Engineer: The target is an SCP2 domain-containing protein from Chloroflexota: MPVYQSAEQFYTVMKKVFEGVAQQPEHVDAFMHSNLVVRMNVTNPDAEILLDGRQPPLEVFFGPRPGRANIEIALSADLLHALWMGIESTRQAFFDGRIQTRGNLLKAMPLIEVFLAAERIYPSIARDHGLLDQS

The starting nanobody, numbered sequentially along the chain, is: EVQLVESGGGLVQPGGSLRLSCTTSTSISIFDRMGWYRQAPGKQRELVASITSDGSINYADSMKGRFTISRDNARNTVFLEMNNLTTEDTAVYYCNAYSLEGGILLKLYWGQGTQVTVSS

Predicted complex (target, then binder):
């Protein structure tokens, strides 16, 4: 069973997650100085998130957005949930190809720190939005 | 360009009080959430208090009862009233502001910080 029932639900949760990530400056500072623009292409449901790490303030766009990204990543919403619940290893998923990546993966270390920051706060957000009980 | 400027820090004796102000260069009504964070030497920045545009308030557990966050839309200012200060409250205090423009663009802004030192 899919964790998320709609793109609307997915975006609602992601906005809370990235609000919380942005409030962890020690974990996002590297990204904001990385000169990376990262597009997350999510499936099941289909969704897009763009992270702009070219300069402060941190900017995160929710929804389809034209333009170029230095790094494009693709993963299912179910995998993203598993990563941020700590069920699957984020570092391994980036380096063993379970997250499909276009662009220079070695430059993706600041993005991994952002994902690890999300992992710290995601379980409580998921619980508050009823995502721990998918039947 | 959005700018956040903290003021009101300084040296205070244990048991004392301070009121911090964070003034924005724009109307604070455009922000969905504003808050105060602090960072002691060698520590990570931690939440002190936050307030949403609709008035919902969140305090870190260790700050409850001693600190009060409030906002004044007419003055574009968010306040942090700090009472019963101890040396453990010594830190740089940062204001931040969060906006979700049009429901699709998240921006988070930080001020430069104001030093609070609690010492006898």
């Amino acid at each position: 069973m899919p964790v998320y029932q709609s793109a609307e639900q997915f975006y609602t949760v992601m906005k809370k997650v990235f609000e919380g990530v942005a409030q962890q400056p020690e974990h996002v500072d590297a990204f904001m100085h990385s000169n990376l623009v990262v597009r997350m292409n999510v499936t099941n449901p289909d969704a897009e998130i763009l992270l702009d790490g070219r300069q402060p303030p941190l900017e995160v766009f929710f929804g389809p957005r034209p333009g170029r990204a230095n790094i494009e990543i693709a993963l299912s919403a179910d995998l993203l949930h598993a990563l941020w619940m700590g069920i699957e290893s984020t570092r391994q998923a980036f380096f063993d190809g379970r997250i499909q990546t276009r662009g220079n993966l070695l430059k993706a270390m600041p993005l991994i720190e952002v994902f690890l920051a999300a992992e710290r706060i995601y379980p409580s957000i998921a619980r508050d939005h009823g995502l721990l009980d998918q039947s | 360009e959005v700018q956040l400027v903290e003021s009101g820090g300084g040296l205070v004796q244990p048991g004392g009080s301070l009121r911090l102000s964070c003034t924005t260069s724009t109307s604070i009504s455009i922000f969905d959430r504003m808050g105060w964070y602090r960072q002691a030497p060698g520590k990570q920045r931690e939440l002190v208090a936050s307030i949403t545009s609709d008035g919902s308030i969140n305090y870190a557990d260790s700050m409850k009862g001693r600190f009060t966050i409030s906002r004044d839309n007419a003055r574009n200012t968010v306040f942090l009233e700090m009472n019963n200060l101890t040396t453990e409250d010594t830190a740089v205090y940062y204001c931040n502001a969060y906006s979700l423009e049009g429901g699709i663009l998240l921006k988070l802004y930080w001020g430069q910080g104001t030093q609070v030192t609690v010492s006898s």

Analyst: Every structure here, and every gain, loss or tie, is a computational estimate rather than a measurement.

Engineer: Would I regret ordering tyrosine in place of Leu105 with methionine in place of Tyr109, both in CDR3?

Analyst: Probably; predicted binding gets worse. Leu105 lies against the target's strand residues Glu59 and Phe61, and Tyr109 against its Pro57. The mutant has no reliable pose, so neither mutation can be singled out.

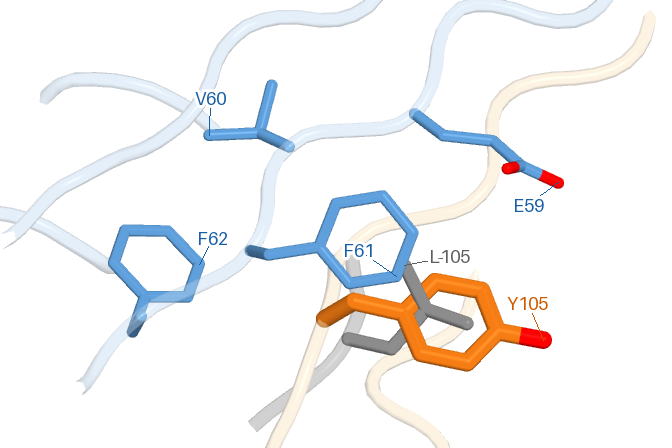
Tyrosine in place of Leu105 near target Glu59 and Phe61, with the old side chain gray, the new orange and the target blue. Each close-up shows one of several predicted models, with close polar atoms joined by dashes; only those that persist from model to model count as bonds in the text.

Engineer: Would threonine in place of Arg33, in CDR1, and arginine in place of Ile104, in CDR3, be worth keeping?

Analyst: Yes, modelled binding improves, making this the parent sequence. Arg33 forms a salt bridge with target Glu19 but sits near the like-charged Lys16; threonine has no steady contact. Arg104 keeps the backbone pairing with target Phe62 and adds packing on Phe61. Either less repulsion or more packing could be responsible.

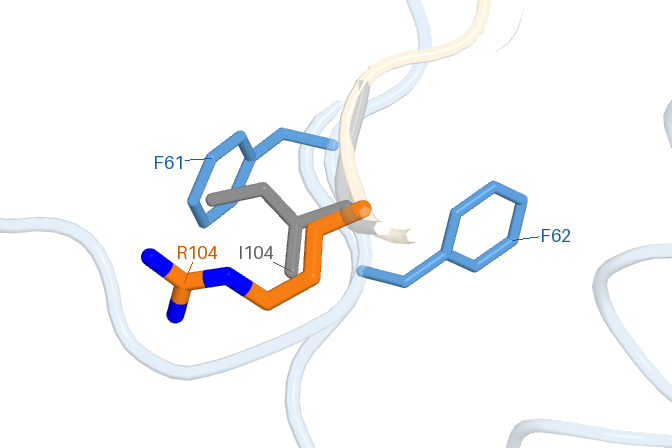
Arginine in place of Ile104, beside target Phe61 and Phe62.

Engineer: With aspartate in place of Gly103 and tryptophan in place of Leu106, should binding hold, rise or fall?

Analyst: It is predicted to rise, and both join the parent sequence. Asp103 adds a salt bridge to the existing backbone hydrogen bond with target Lys15. Leu106 touches target Phe18, Glu19 and Val60; tryptophan trades the Glu19 contact for Ala22, Leu58 and Phe62, spanning helix and strand. Both changes plausibly help, despite some contacts lost elsewhere.

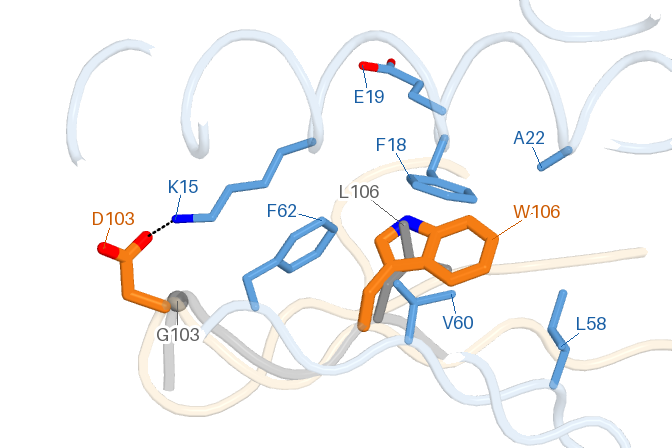
Tryptophan in place of Leu106 and aspartate in place of Gly103, with target Lys15, Phe18, Val60 and Phe62.

Engineer: What would you expect from alanine in place of Leu105?

Analyst: Expect much weaker binding. The leucine's packing on target Glu59 and Phe61 gives way to an uncertain pose. Alanine is probably too short to cover that stretch of strand.

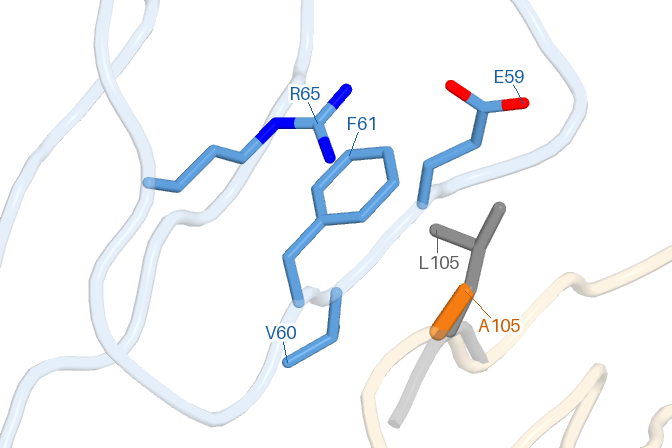
Alanine in place of Leu105, near target Glu59 and Phe61.

Engineer: Is tyrosine in place of Leu105, with alanine in place of Lys107, an order I'd regret?

Analyst: Probably; predicted binding falls sharply. Lys107 normally rests on target Pro57 and Glu59, so both mutations alter residues facing the strand, and no dependable pose emerges. Tyrosine may fit poorly at 105, but it has not appeared alone.

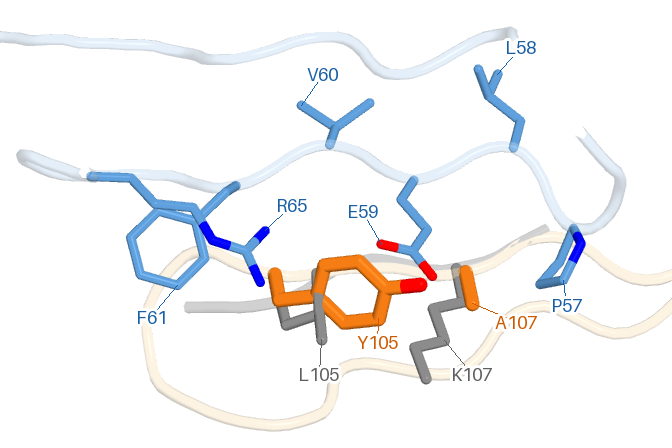
Tyrosine in place of Leu105 and alanine in place of Lys107, overlaid on the parent's pose near target Pro57, Glu59 and Phe61.

Engineer: If serine in place of Tyr98, in CDR3, were adopted, would it be worth keeping?

Analyst: Yes, predicted binding improves greatly, and the parent sequence takes it. Tyrosine packs against and hydrogen-bonds to Glu19 on the target's helix; serine keeps just the hydrogen bond. The binder's Trp106 now also bonds to Glu19, perhaps because the ring is out of the way. However, the binder's Asp32 ends up near that same negative charge.

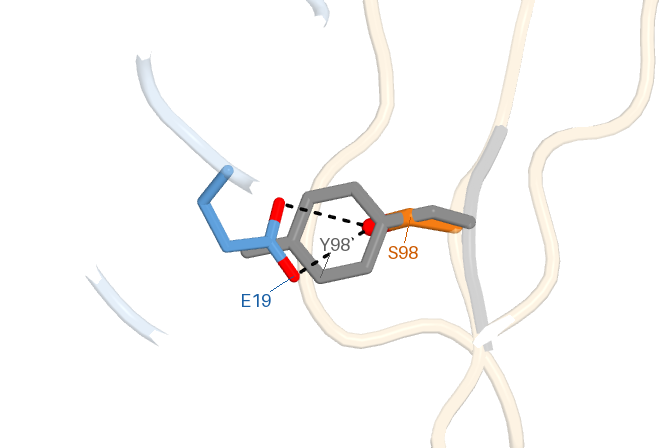
Serine in place of Tyr98, beside target Glu19.

Engineer: Is asparagine in place of Asp32, in CDR1, expected to keep, gain or lose binding?

Analyst: It is likely to gain, and it enters the parent sequence. A similarly sized neutral amide turns a probable repulsion from target Glu19 into a hydrogen bond. The binder's Leu100 also regains contact with target Phe62.

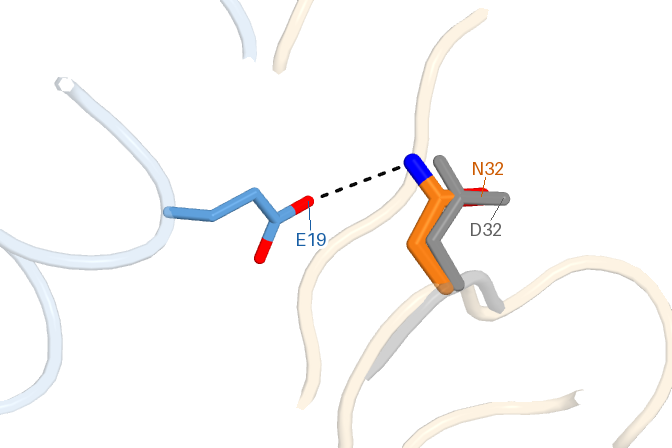
Asparagine in place of Asp32, beside target Glu19.

Engineer: What should I expect from glutamate in place of Asp103?

Analyst: Expect roughly unchanged binding, so aspartate stays. Both acids make the salt bridge and backbone hydrogen bond with target Lys15, whose flexible side chain can presumably accommodate either length.

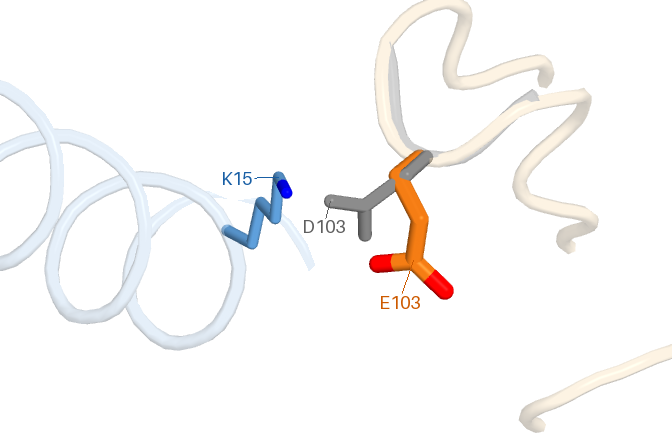
Glutamate in place of Asp103, beside target Lys15.

Engineer: Would I regret threonine in place of Ser98?

Analyst: Not really; predicted binding is about level, and serine remains. Threonine preserves the hydrogen bond to target Glu19 and adds packing there, while the binder's Leu100 loses touch with target Phe62. Either small hydroxyl side chain seems to serve.

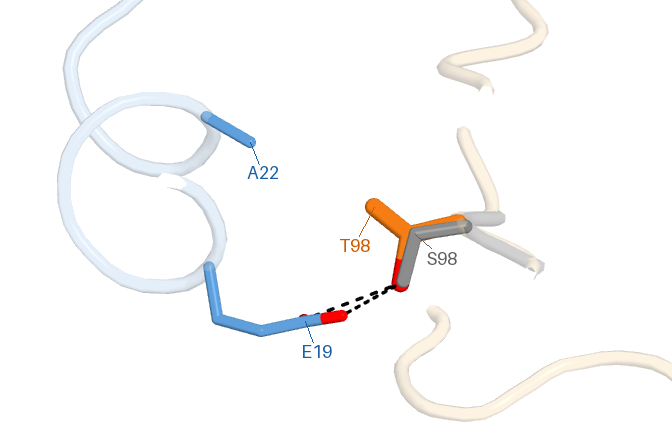
Threonine in place of Ser98, near target Glu19 and Ala22.

Engineer: Are serine in place of Asp103 and isoleucine in place of Trp106 worth adopting?

Analyst: No, computed binding declines steeply. Serine gives up the salt bridge to target Lys15. Isoleucine retains the backbone pairing with target Val60 but packs only against Lys15 and Phe62, losing most of tryptophan's hydrophobic coverage and its bond to Glu19. How the damage divides between them is unclear.

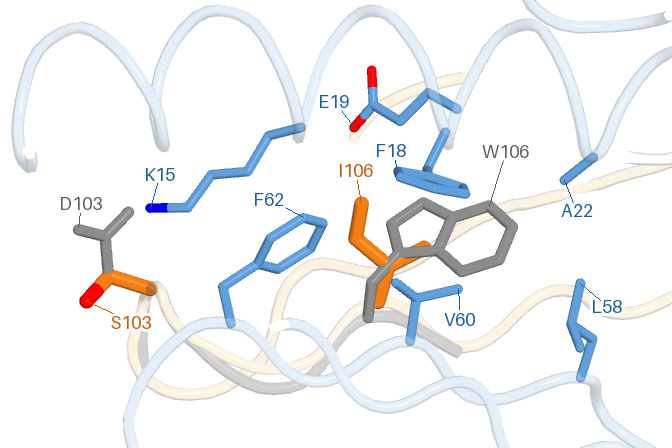
Isoleucine in place of Trp106 and serine in place of Asp103, with target Lys15, Phe18, Glu19 and Phe62.

Engineer: Does isoleucine in place of Leu108 keep, gain or lose binding?

Analyst: It is predicted to lose a great deal. Both isomers touch target Ala22 and Leu58 and pair with the Leu58 backbone, so local contacts don't explain it. Elsewhere, new hydrogen bonds form, but the binder's Asn32, Arg45 and Ser50 lose their links to target Glu19, Asp29 and Gln23, respectively. Branching nearer the backbone may subtly reseat the binder.

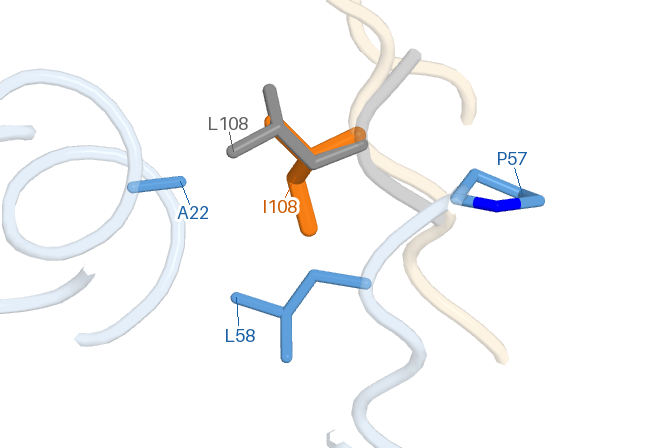
Isoleucine in place of Leu108, near target Ala22 and Leu58.

Engineer: What would you expect with glycine in place of Ser98?

Analyst: Expect far weaker binding. Without the hydroxyl, the hydrogen bond to target Glu19 disappears, as does one the binder's Thr33 makes to it in the parent sequence. Leu100 and Leu105 of the binder also lose some packing. Evidently smallness alone is insufficient, and glycine may loosen the loop.

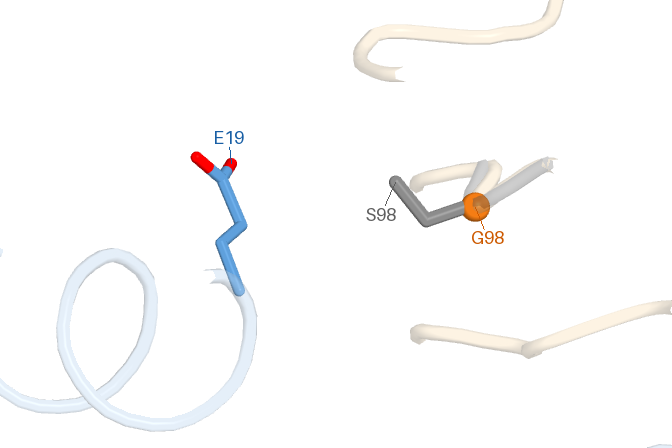
Glycine in place of Ser98, near target Glu19.

Engineer: Is tryptophan in place of Asp103 something I'd regret?

Analyst: Probably; modelled binding gets worse. The backbone hydrogen bond to target Lys15 survives, but the salt bridge goes and the ring finds no packing to compensate. This suggests that the negative charge matters.

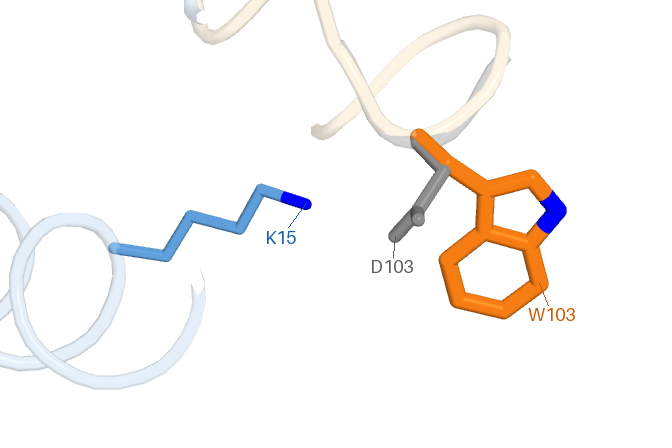
Tryptophan in place of Asp103, beside target Lys15.

Engineer: Would tryptophan in place of Ser98 be worth keeping?

Analyst: No, predicted binding drops heavily. The ring reaches target Ala22 and Val60 but forfeits the hydrogen bond to Glu19, and the binder's Leu100 comes away from target Lys15 and Phe62. It probably crowds the patch that the binder's Trp106 already occupies.

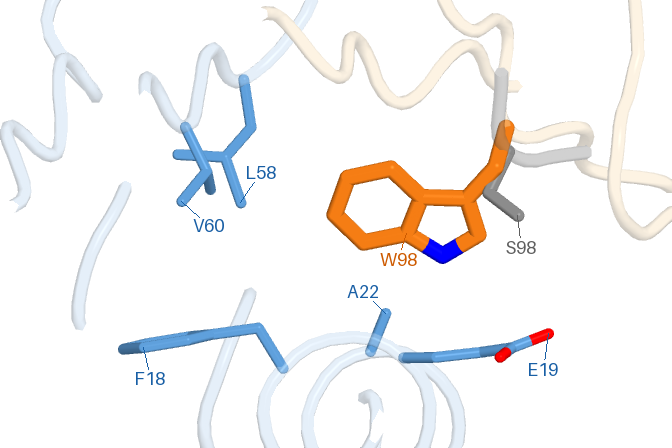
Tryptophan in place of Ser98, near target Glu19, Ala22 and Val60.

Engineer: Should glutamate in place of Leu105 keep, gain or lose binding?

Analyst: It is likely to lose binding. Glutamate still touches target Phe61 but no longer Glu59, plausibly because the two acids repel. The binder's neighbouring Arg104 also loses its packing on Phe61.

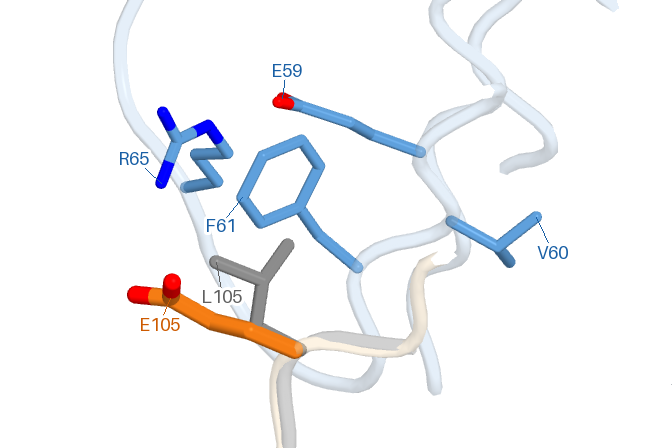
Glutamate in place of Leu105, near target Glu59 and Phe61.

Engineer: What do you expect from valine in place of Lys107 with leucine in place of Tyr109?

Analyst: Expect much weaker binding. The pose shifts: position 107 leaves target Pro57 and Glu59 for Ala22 and Leu58, the parent's partners for Leu108, and 109 moves from Pro57 to Met32. CDR3 appears to slip by one residue along the target's strand, while the binder's Asn32 and Thr33 lose their bonds to Glu19. Either mutation could drive this.

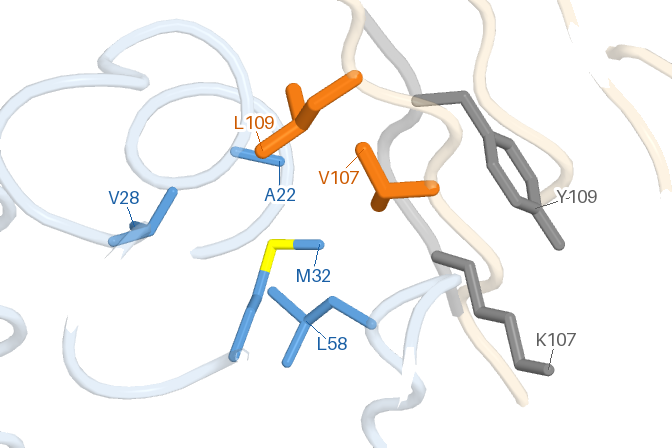
Valine in place of Lys107 and leucine in place of Tyr109, with the old binder overlaid on the new pose near target Ala22, Met32 and Leu58.

Engineer: Which design comes out best overall?

Analyst: The parent sequence carrying Asn32, Thr33, Ser98, Asp103, Arg104 and Trp106. It has a confidently modelled interface and is predicted to bind far better than the start: EVQLVESGGGLVQPGGSLRLSCTTSTSISIFNTMGWYRQAPGKQRELVASITSDGSINYADSMKGRFTISRDNARNTVFLEMNNLTTEDTAVYYCNASSLEGDRLWKLYWGQGTQVTVSS

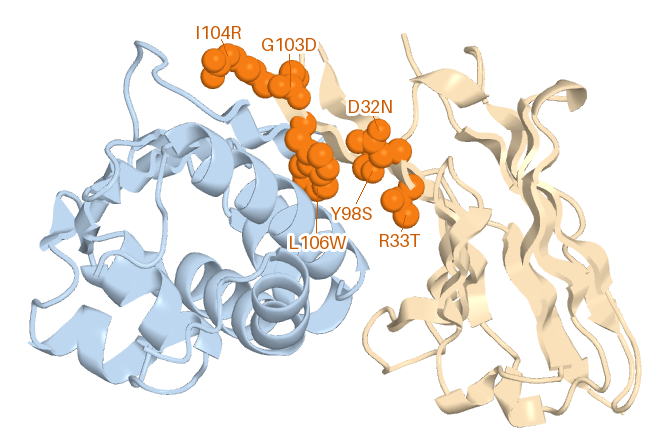
The final complex, with the target pale blue, the binder pale orange and side chains that differ from the start as orange spheres.

Engineer: So what does this target want from a binder?

Analyst: The predictions favor a CDR3 whose residues 104, 106 and 108 pair backbone to backbone with target Phe62, Val60 and Leu58. They favor leucine at 105 and 108 and a broad aromatic at 106, although that tryptophan was never changed alone. Lys107 and Tyr109, likewise changed only in pairs, seem best retained.

Target Lys15 suits an acid at binder position 103. Target Glu19 suits neutral hydrogen-bond donors: serine or threonine at 98, with Asn32 and Thr33 nearby.

The predictions argue against acids at 32 or 105, where they face target glutamates, glycine or large rings at 98, tryptophan at 103, alanine at 105, and even the seemingly mild isoleucine at 108.